Our target is the Tetratrico peptide repeat group 5 domain-containing protein from Bacillaceae.

Target sequence: MLDKAKHLLQENQFEKALTILVKLVEASPSHAETNFYCAVSHDAIGMEREAIPYYENALSNDINGELREKTFVQLGSSYRCIGHYENAKTTLEKGAEEFPENSAIKAFLALTLHNLNQDENALTMLLNLLFTSSSDPWISKYKPALEFYSANLEKTW

Starting design, a 71-residue minibinder: SEVERLLREAQRRKRELKEAADRLFAFLEEVERGFSAELSDSDPEFARDLDEIGEAAERFFAALQDWIEAQ

Backbone model:
């Protein structure tokens, strides 16, 4: 049944997948993977607030590996979508600590910091992400300017 | 006066930097809205979205470079 629900999600049949996944979570409330996909199905139909407890259950039941990475990203995004920016920040900070190579976690953490009016920190994080993720020569040209900007953020802003 | 001219130029460049930063964050919000929750490990959509962030960042760095040169 879980594999059927995952297949339905891949085919964008979100409501059918949600119906199955809600029943699967009721049958096995502590099964981390089922909680994750149940959360995903709620997000897919615009029910971000309802998705959050399922993402939290996935984390508290030790979802691991790539699905744990995705859980941090999606939970952070769902919190941000409903305006719970401090919760999004806490979630994404933990995700960035556990998965320092995940660019999506860092990008959405920067966006969350912007929502919290921490634009200096948000910009520093986003720009550093672009420098470490890009092989484009033009980005390397601006590295001295970024270093100056980072040291003088309050003077600039 | 010369002092007044320099102050107006500094304020103009600060406003330009803020406007560029606002565009960069608005673009990142668009990336988040388009971000797929599908389970592909090598999602080409996300990689393309990072490239579009790079274009917005280029505009921000151009404004920052202009500000540095005015110092």
């Amino acid at each position: 049944m879980l594999d059927k629900a995952k297949h339905l999600l891949q085919e964008n049949q979100f409501e059918k997948a949600l119906t199955i996944l809600v029943k699967l979570v009721e049958a096995s409330p502590s099964h981390a993977e089922t909680n994750f996909y149940c959360a995903v199905s709620h997000d897919a139909i615009g029910m971000e607030r309802e998705a959050i407890p399922y993402y939290e259950n996935a984390l508290s039941n030790d979802i691991n590996g790539e699905l744990r990475e995705k859980t941090f990203v999606q939970l952070g995004s769902s919190y941000r979508c409903i305006g719970h920016y401090e919760n999004a920040k806490t979630t994404l900070e933990k995700g960035a600590e556990e998965f320092p190579e995940n660019s999506a976690i860092k990008a959405f953490l920067a966006l969350t910091l912007h929502n919290l009016n921490q634009d200096e920190n948000a910009l520093t994080m986003l720009l550093n992400l672009l420098f470490t993720s890009s092989s484009d020569p033009w980005i390397s040209k601006y590295k001295p300017a970024l270093e100056f900007y980072s040291a003088n953020l309050e003077k600039t802003w | 006066s010369e002092v007044e001219r320099l102050l107006r130029e500094a304020q103009r460049r600060k406003r330009e930097l803020k406007e560029a930063a606002d565009r960069l964050f608005a673009f990142l919000e668009e990336v988040e809205r388009g971000f797929s929750a599908e389970l592909s490990d090598s999602d080409p959509e996300f990689a393309r979205d990072l490239d579009e962030i790079g274009e917005a960042a280029e505009r921000f760095f151009a404004a920052l470079q202009d500000w540095i040169e005015a110092q």

Everything here is computed, not measured: the structures are models, and each effect comes from comparing the interface scores that a structure prediction model gives before and after the change.

## Candidate 1: four hydrophobic swaps

The mutations are A21→I, F46→M, F60→I and A62→V. In the working design, A21 on helix 1 rests on target L123 and W157. On helix 2, F46 covers target S103 and A104, F60 meets L123, L127 and Y149, and A62 just reaches Y142.

The candidate is inferior by the score, so the working design stays. The model finds no placement it trusts, which leaves no new contacts to read. All four newcomers are still hydrophobic, so the loss of two aromatic rings may be the cost, but the mutations came together and none can be singled out.

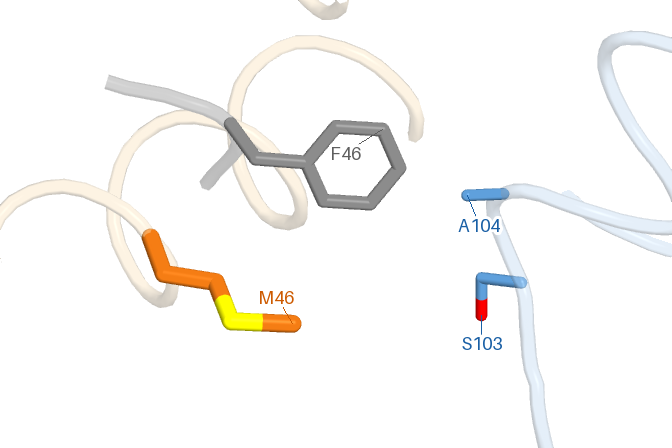
F46→M beside target S103 and A104, laid onto the earlier pose, with the old side chain gray, the new one orange and the target blue. Here and below, any dashes link polar atoms that lie close in one sampled model; a bond that most other predictions lack is treated as absent in the text.

## Candidate 2: a charge and two hydroxyls

Here we have L28→E, S40→T, F60→S and F61→Y. L28 on helix 1 sits against target A107, L111 and L126. S40, in the loop, only grazes E66 and K70. On helix 2, F60 covers L123, L127 and Y149, while F61 reaches L127, W138, Y142 and L146.

This one underperforms in silico, and nothing is carried forward. Its predicted pose is too uncertain to interpret. A plausible reason is polarity: E28 and S60 would put a charge and a small polar group where the target is largely greasy.

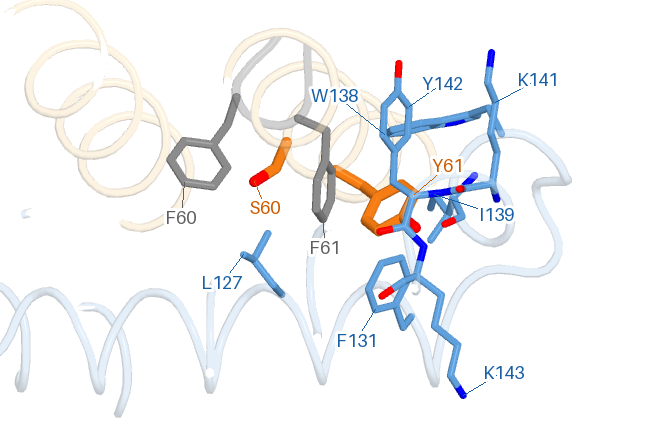
F61→Y and F60→S laid onto the earlier pose, near target L127, W138 and Y142.

## Candidate 3: charges rearranged

The set is A10→L, E32→R, D43→S and E58→K. A10 and D43 have no steady target contact. E32, on helix 1, forms a salt bridge with target R80, hydrogen-bonds to S77 and lies along F108 and L111. E58, on helix 2, rests on W138.

The mutations are expected to reduce affinity, and the working design is unchanged. No reliable interface comes back from the model. I suspect E32→R, since it would set one positive charge facing another, target R80, though the other three changes remain possible contributors.

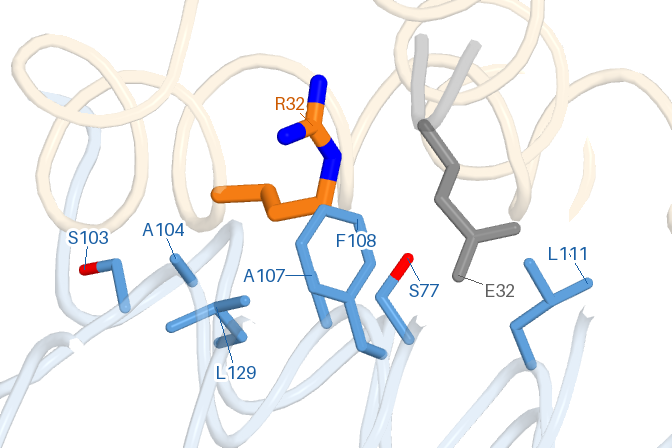
E32→R laid onto the earlier pose, near target S77, F108 and L111.

## Candidate 4: leucine and phenylalanine trade places

Two mutations: F25→L on helix 1 and L64→F on helix 2. F25 lies against target H114, A122 and L123. L64 lies against A145 and Y149.

By the score, this candidate is inferior to the working design, which we keep. Again the binding pose is unresolved. Both residues stay hydrophobic, so the inference is about size and shape: leucine lacks the ring at 25, and phenylalanine may be too bulky at 64.

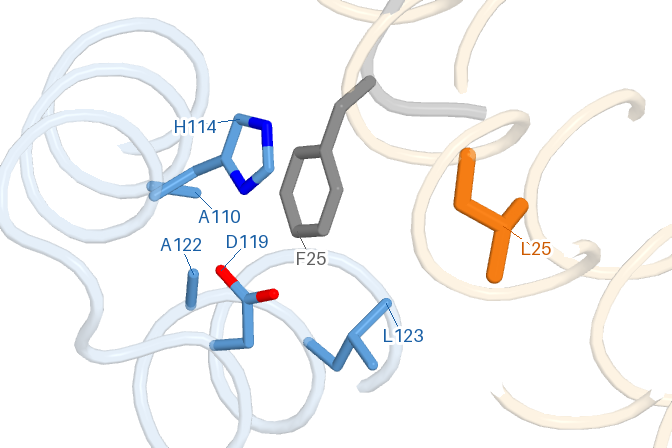
F25→L laid onto the earlier pose, near target H114, A122 and L123.

## Candidate 5: size changes along both helices

A21→G, L24→F, E38→D and L64→F come together. On helix 1, A21 touches target L123 and W157, and L24 touches L126. E38, in the loop, is only loosely near K70. L64, on helix 2, meets A145 and Y149.

In silico, the combination underperforms, and the working design holds. The model cannot place it with confidence. L64→F is present in a losing set for the second time, which fits the idea of limited room there, but glycine at 21 could also hurt by loosening the helix.

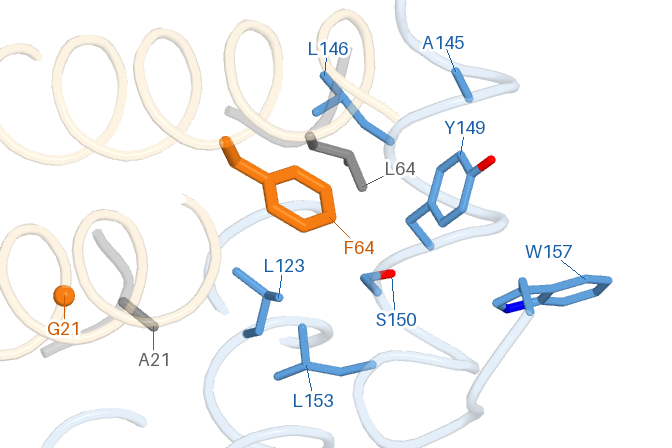
L64→F and A21→G, near target L123, A145, Y149 and W157.

## Candidate 6: an arginine on helix 2

G54→R and F60→L both fall on helix 2. G54 skims target L130 and W138. F60 covers L123, L127 and Y149.

Affinity is expected to fall, so neither mutation is kept. There is no dependable pose to examine. At 60, leucine is hydrophobic but has no ring; at 54, arginine brings bulk and charge where there was no side chain. Either could explain the drop.

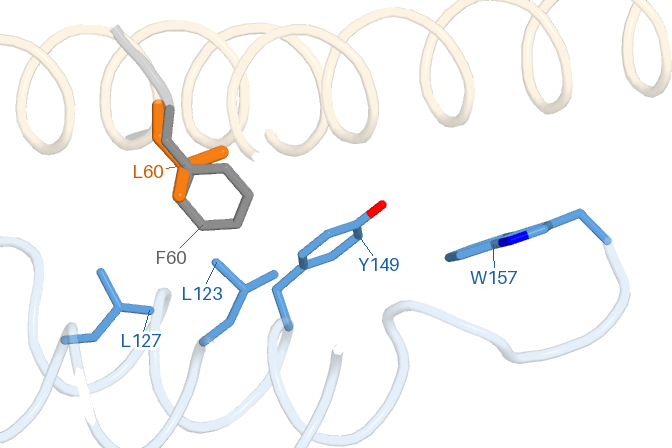
F60→L, near target L123, L127, Y149 and W157.

## Candidate 7: two polar changes on helix 1

The mutations are F25→T and E29→Q. F25 lies against target H114, A122 and L123. E29 forms a salt bridge with R80 and also touches L111.

The working design remains superior by the score. The candidate's own interface is not predicted clearly. Threonine is smaller and more polar than phenylalanine, and glutamine has no charge to pair with R80, so both changes plausibly weaken the fit.

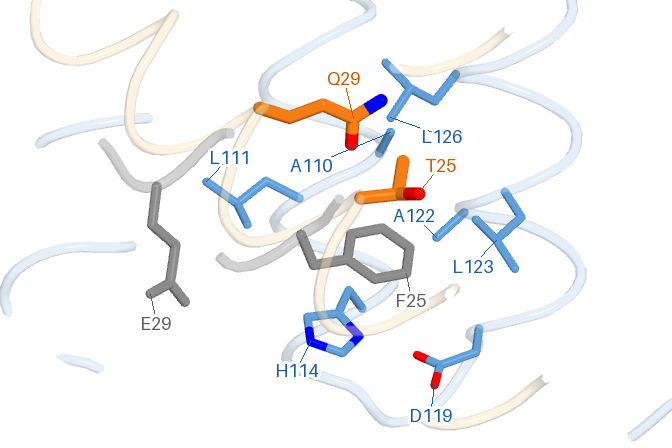
F25→T and E29→Q laid onto the earlier pose, near target L111, H114, A122 and L123.

## Candidate 8: basic and acidic positions altered

K14→H and E32→R are both on helix 1. K14 hydrogen-bonds to the backbone of target W157 and rests on its side chain. E32 pairs with R80, hydrogen-bonds to S77 and touches F108 and L111.

Once more the candidate underperforms in silico, and we go on from the same design. No trustworthy contacts emerge. Arginine at 32 is again in a losing set, consistent with repulsion from target R80, although K14→H is not separated from it.

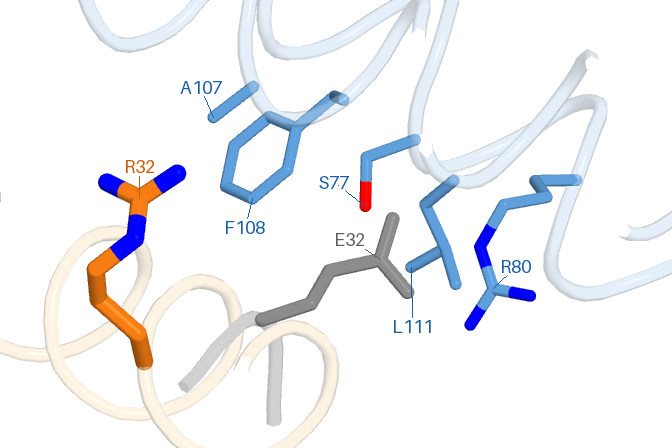
E32→R laid onto the earlier pose, near target S77, R80, F108 and L111.

## Candidate 9: four positions, three of them charged

We now have E19→R, L28→F, D41→E and E58→K. E19 has no steady target contact. L28 sits on target A107, L111 and L126. D41, in the loop, pairs with K70 but also lies close to the like-charged E66. E58 rests on W138.

This candidate is far superior by the score and becomes the working design, with all four mutations carried forward. The whole pose shifts. K58 still covers W138 and now pairs with D136, while K14 gains a salt bridge with E120. F28, by contrast, only brushes L111. Opposite charges meeting is a reasonable explanation, but no single mutation earns the credit.

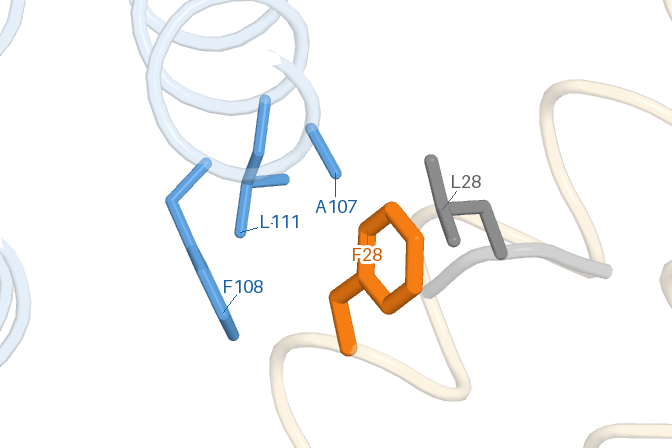
L28→F with the old binder laid onto the new pose, near target A107, F108 and L111.

## Candidate 10: a lysine among hydrophobics

D22→S is on helix 1, where D22 lightly touches target H114. I53→K is on helix 2, where I53 sits against L126 and L130.

The predicted loss is large, and the working design stays. The model offers no settled pose. The likelier culprit is I53→K, which would press a charged side chain against two leucines, with D22→S as an untested partner.

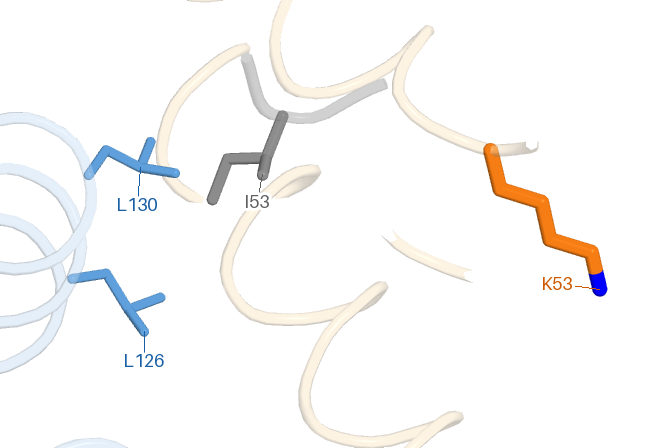
I53→K laid onto the earlier pose, near target L126 and L130.

## Candidate 11: position 28 revisited

The mutations are R5→E and F28→L, both on helix 1. R5 has no steady target contact. F28 barely meets L111.

The pair is expected to enhance affinity by a wide margin, and both mutations are kept. L28 now nestles against target A107, F108 and L111. Nearby, F35 reaches F14, although K18 gives up a salt bridge with D119. The smaller leucine seems to suit this spot better than phenylalanine, but R5→E came along too, and its own effect is unknown.

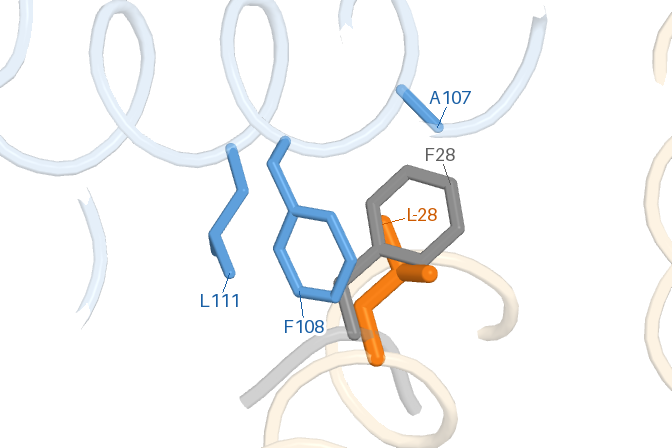
F28→L, near target A107, F108 and L111.

## Candidate 12: larger versions of two residues

K14→R is on helix 1 and F35→W is in the loop. K14 pairs with target E120 and touches Y149. F35 fits against F14, V40 and A44.

The candidate falls far behind in silico, and the working design is retained. The pose shifts: R14 lies on W157 without the E120 salt bridge, and W35 moves to V73, A104 and F108. The bulkier tryptophan may not fit where phenylalanine did, though the two changes cannot be separated.

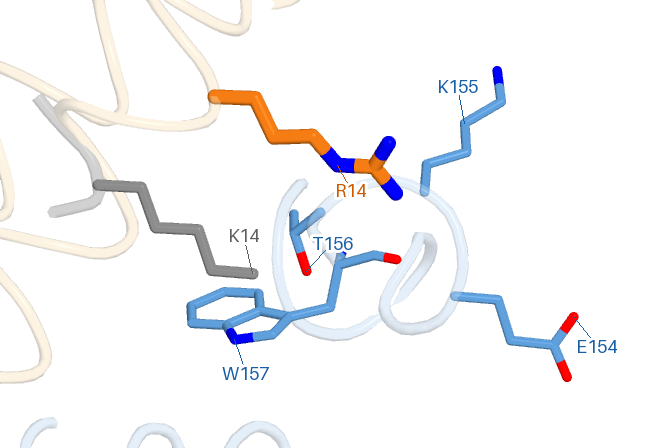
K14→R with the old binder laid onto the new pose, near target E154, K155, T156 and W157.

## Candidate 13: three loop changes and one on helix 2

The set is S36→R, E38→G, E41→D and Q65→L. In the loop, S36 grazes target Q74, E38 pairs with K70, and E41 hydrogen-bonds to S103, side chain and backbone. Q65, on helix 2, hydrogen-bonds to the backbone of A145.

The score drops heavily, so none are adopted. R36 does gain a salt bridge with D43 and hydrogen bonds to S77 and S78. Yet G38 and D41 touch nothing steadily, and the shifted pose also loses the K14 pairing with E120. New contacts at one position apparently do not repay those losses.

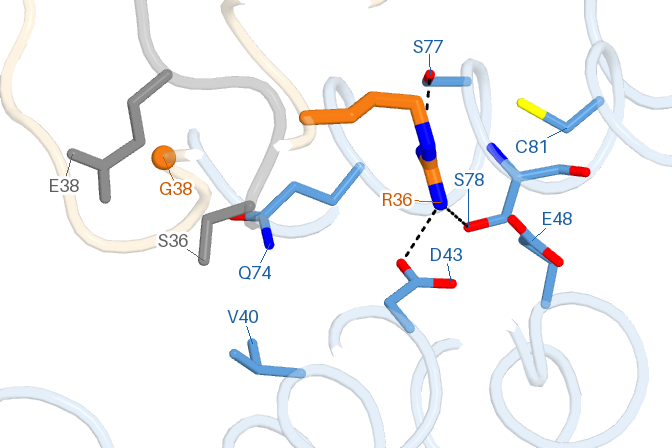
S36→R and E38→G, near target D43, Q74, S77 and S78.

## Candidate 14: a proline in helix 2

E41→Q, L64→H, Q65→F and I68→P come together. E41 hydrogen-bonds to target S103. On helix 2, L64 rests on A145 and W157, Q65 hydrogen-bonds to the backbone of A145, and I68 covers A145 and F148.

The result is far inferior by the score, and the working design carries on. No confident interface is predicted. Proline disfavors a regular helix, so I68→P is a strong suspect, but it is one of four.

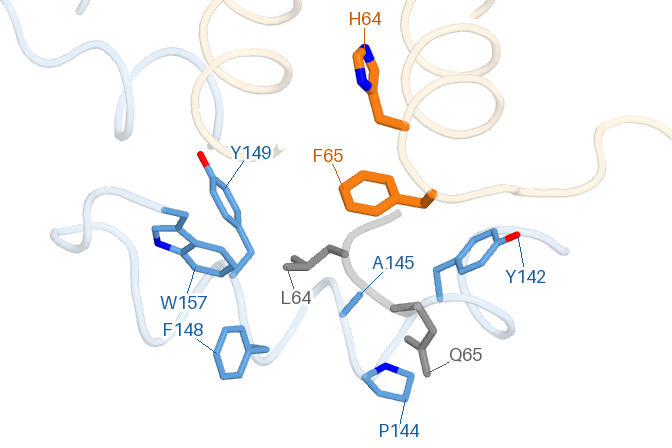
L64→H and Q65→F laid onto the earlier pose, near target A145, F148, Y149 and W157.

## Candidate 15: side chains cut back

We have L7→A, K18→L, F25→L and F35→I. On helix 1, L7 touches target W157, K18 pairs with E120 and rests on L123, and F25 fills a space among A110, L111, H114 and L126. F35, in the loop, meets F14, V40 and A44.

Affinity is expected to drop sharply, and all four are dropped. The model gives no firm pose. Two rings and one positive charge disappear at once, which plausibly costs both hydrophobic cover and the pairing with E120.

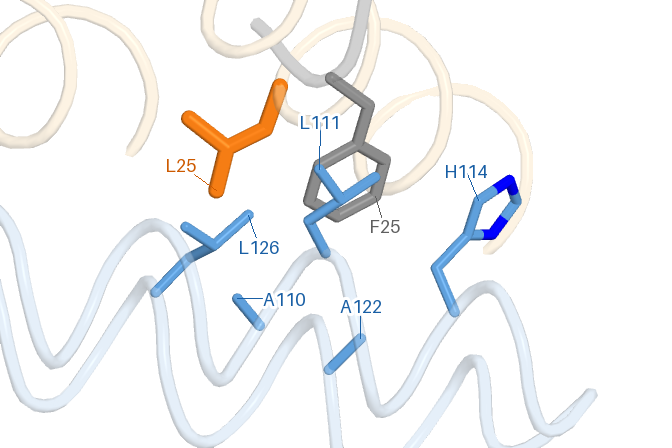
F25→L laid onto the earlier pose, near target A110, L111, H114 and L126.

## Candidate 16: polar groups on helix 2

L17→V is on helix 1, where L17 touches target L123. L50→Q, F61→Y and I68→Q are on helix 2. L50 meets L129 and L130, F61 sits among L127, W138, Y142, A145, L146 and Y149, and I68 covers A145 and F148.

It underperforms badly in silico, leaving the working design in place. Its pose stays unresolved. The probable reason is polarity, with two glutamines and a hydroxyl introduced on a mostly hydrophobic face.

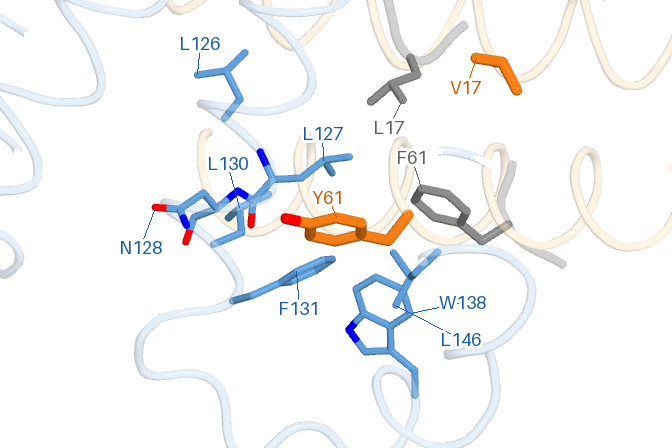
F61→Y and L17→V laid onto the earlier pose, near target L127, L130, W138 and L146.

## Candidate 17: the loop and its approach

The mutations are K18→R, R33→P, S36→P and A37→S. K18, on helix 1, pairs with target E120 and rests on L123. In the loop, R33 has no steady contact, S36 grazes Q74, and A37 lightly touches V73, S77 and F108.

This candidate is superior by the score, a plain gain, and all four mutations carry forward. R18 keeps the E120 salt bridge but leaves L123. P36 now covers V73, Q74 and F108, and S37 hydrogen-bonds to Q74 through both backbone and side chain. The closer loop contacts probably help, though their shares cannot be divided.

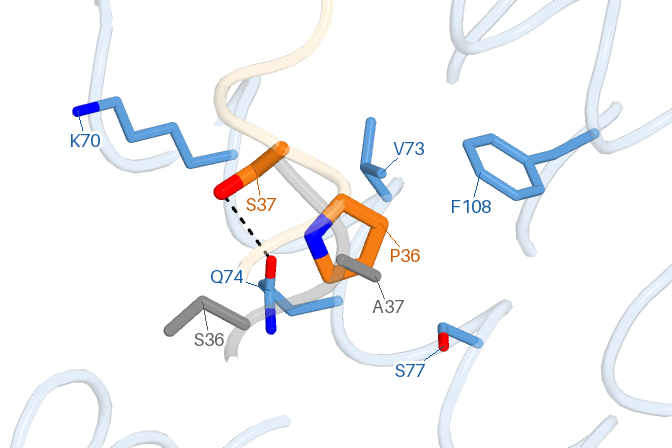
A37→S and S36→P with the old binder laid onto the new pose, near target K70, V73, Q74 and F108.

## The final design

Candidate 17 is the overall best, far superior to the starting design by the score. It differs from the start by R5→E, K18→R, E19→R, R33→P, S36→P, A37→S, D41→E and E58→K; position 28 is leucine again.

Final design: SEVEELLREAQRRKRELRRAADRLFAFLEEVEPGFPSELSESDPEFARDLDEIGEAAKRFFAALQDWIEAQ

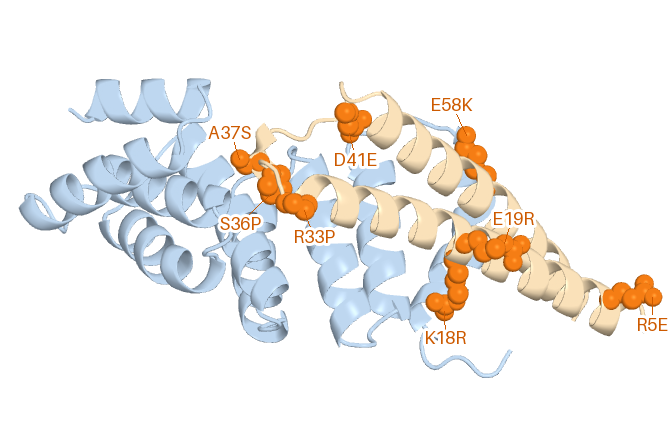
The whole final complex, with the target pale blue, the binder pale orange and the side chains that differ from the start shown as orange spheres.

## What this target wants from a binder

The predictions favor a hydrophobic core with charges matched around it. On helix 1, keep phenylalanine at 25, since leucine and threonine appear only in losing sets, and leucine at 28, against target A107, F108 and L111. On helix 2, keep F46, F60, F61, L64 and I68 hydrophobic, with the rings at 60 and 61 intact and no extra bulk at 64.

Around that core, they favor acids at 29 and 32 facing target R80, and a base at 14 and 18 near E120. Lysine is the safer choice at 14; arginine serves at 18. Lysine at 58 lies on W138, but it occurs in both a losing and a winning set, so its value is less certain.

In the loop, they favor F35, P36 and S37, with glutamate at 38 near K70 and at 41 near S103.

What to avoid is arginine at 32, charge at 53, and proline within helix 2. Every candidate combined mutations, so these are leads for single-change tests, and whether any design binds remains unknown.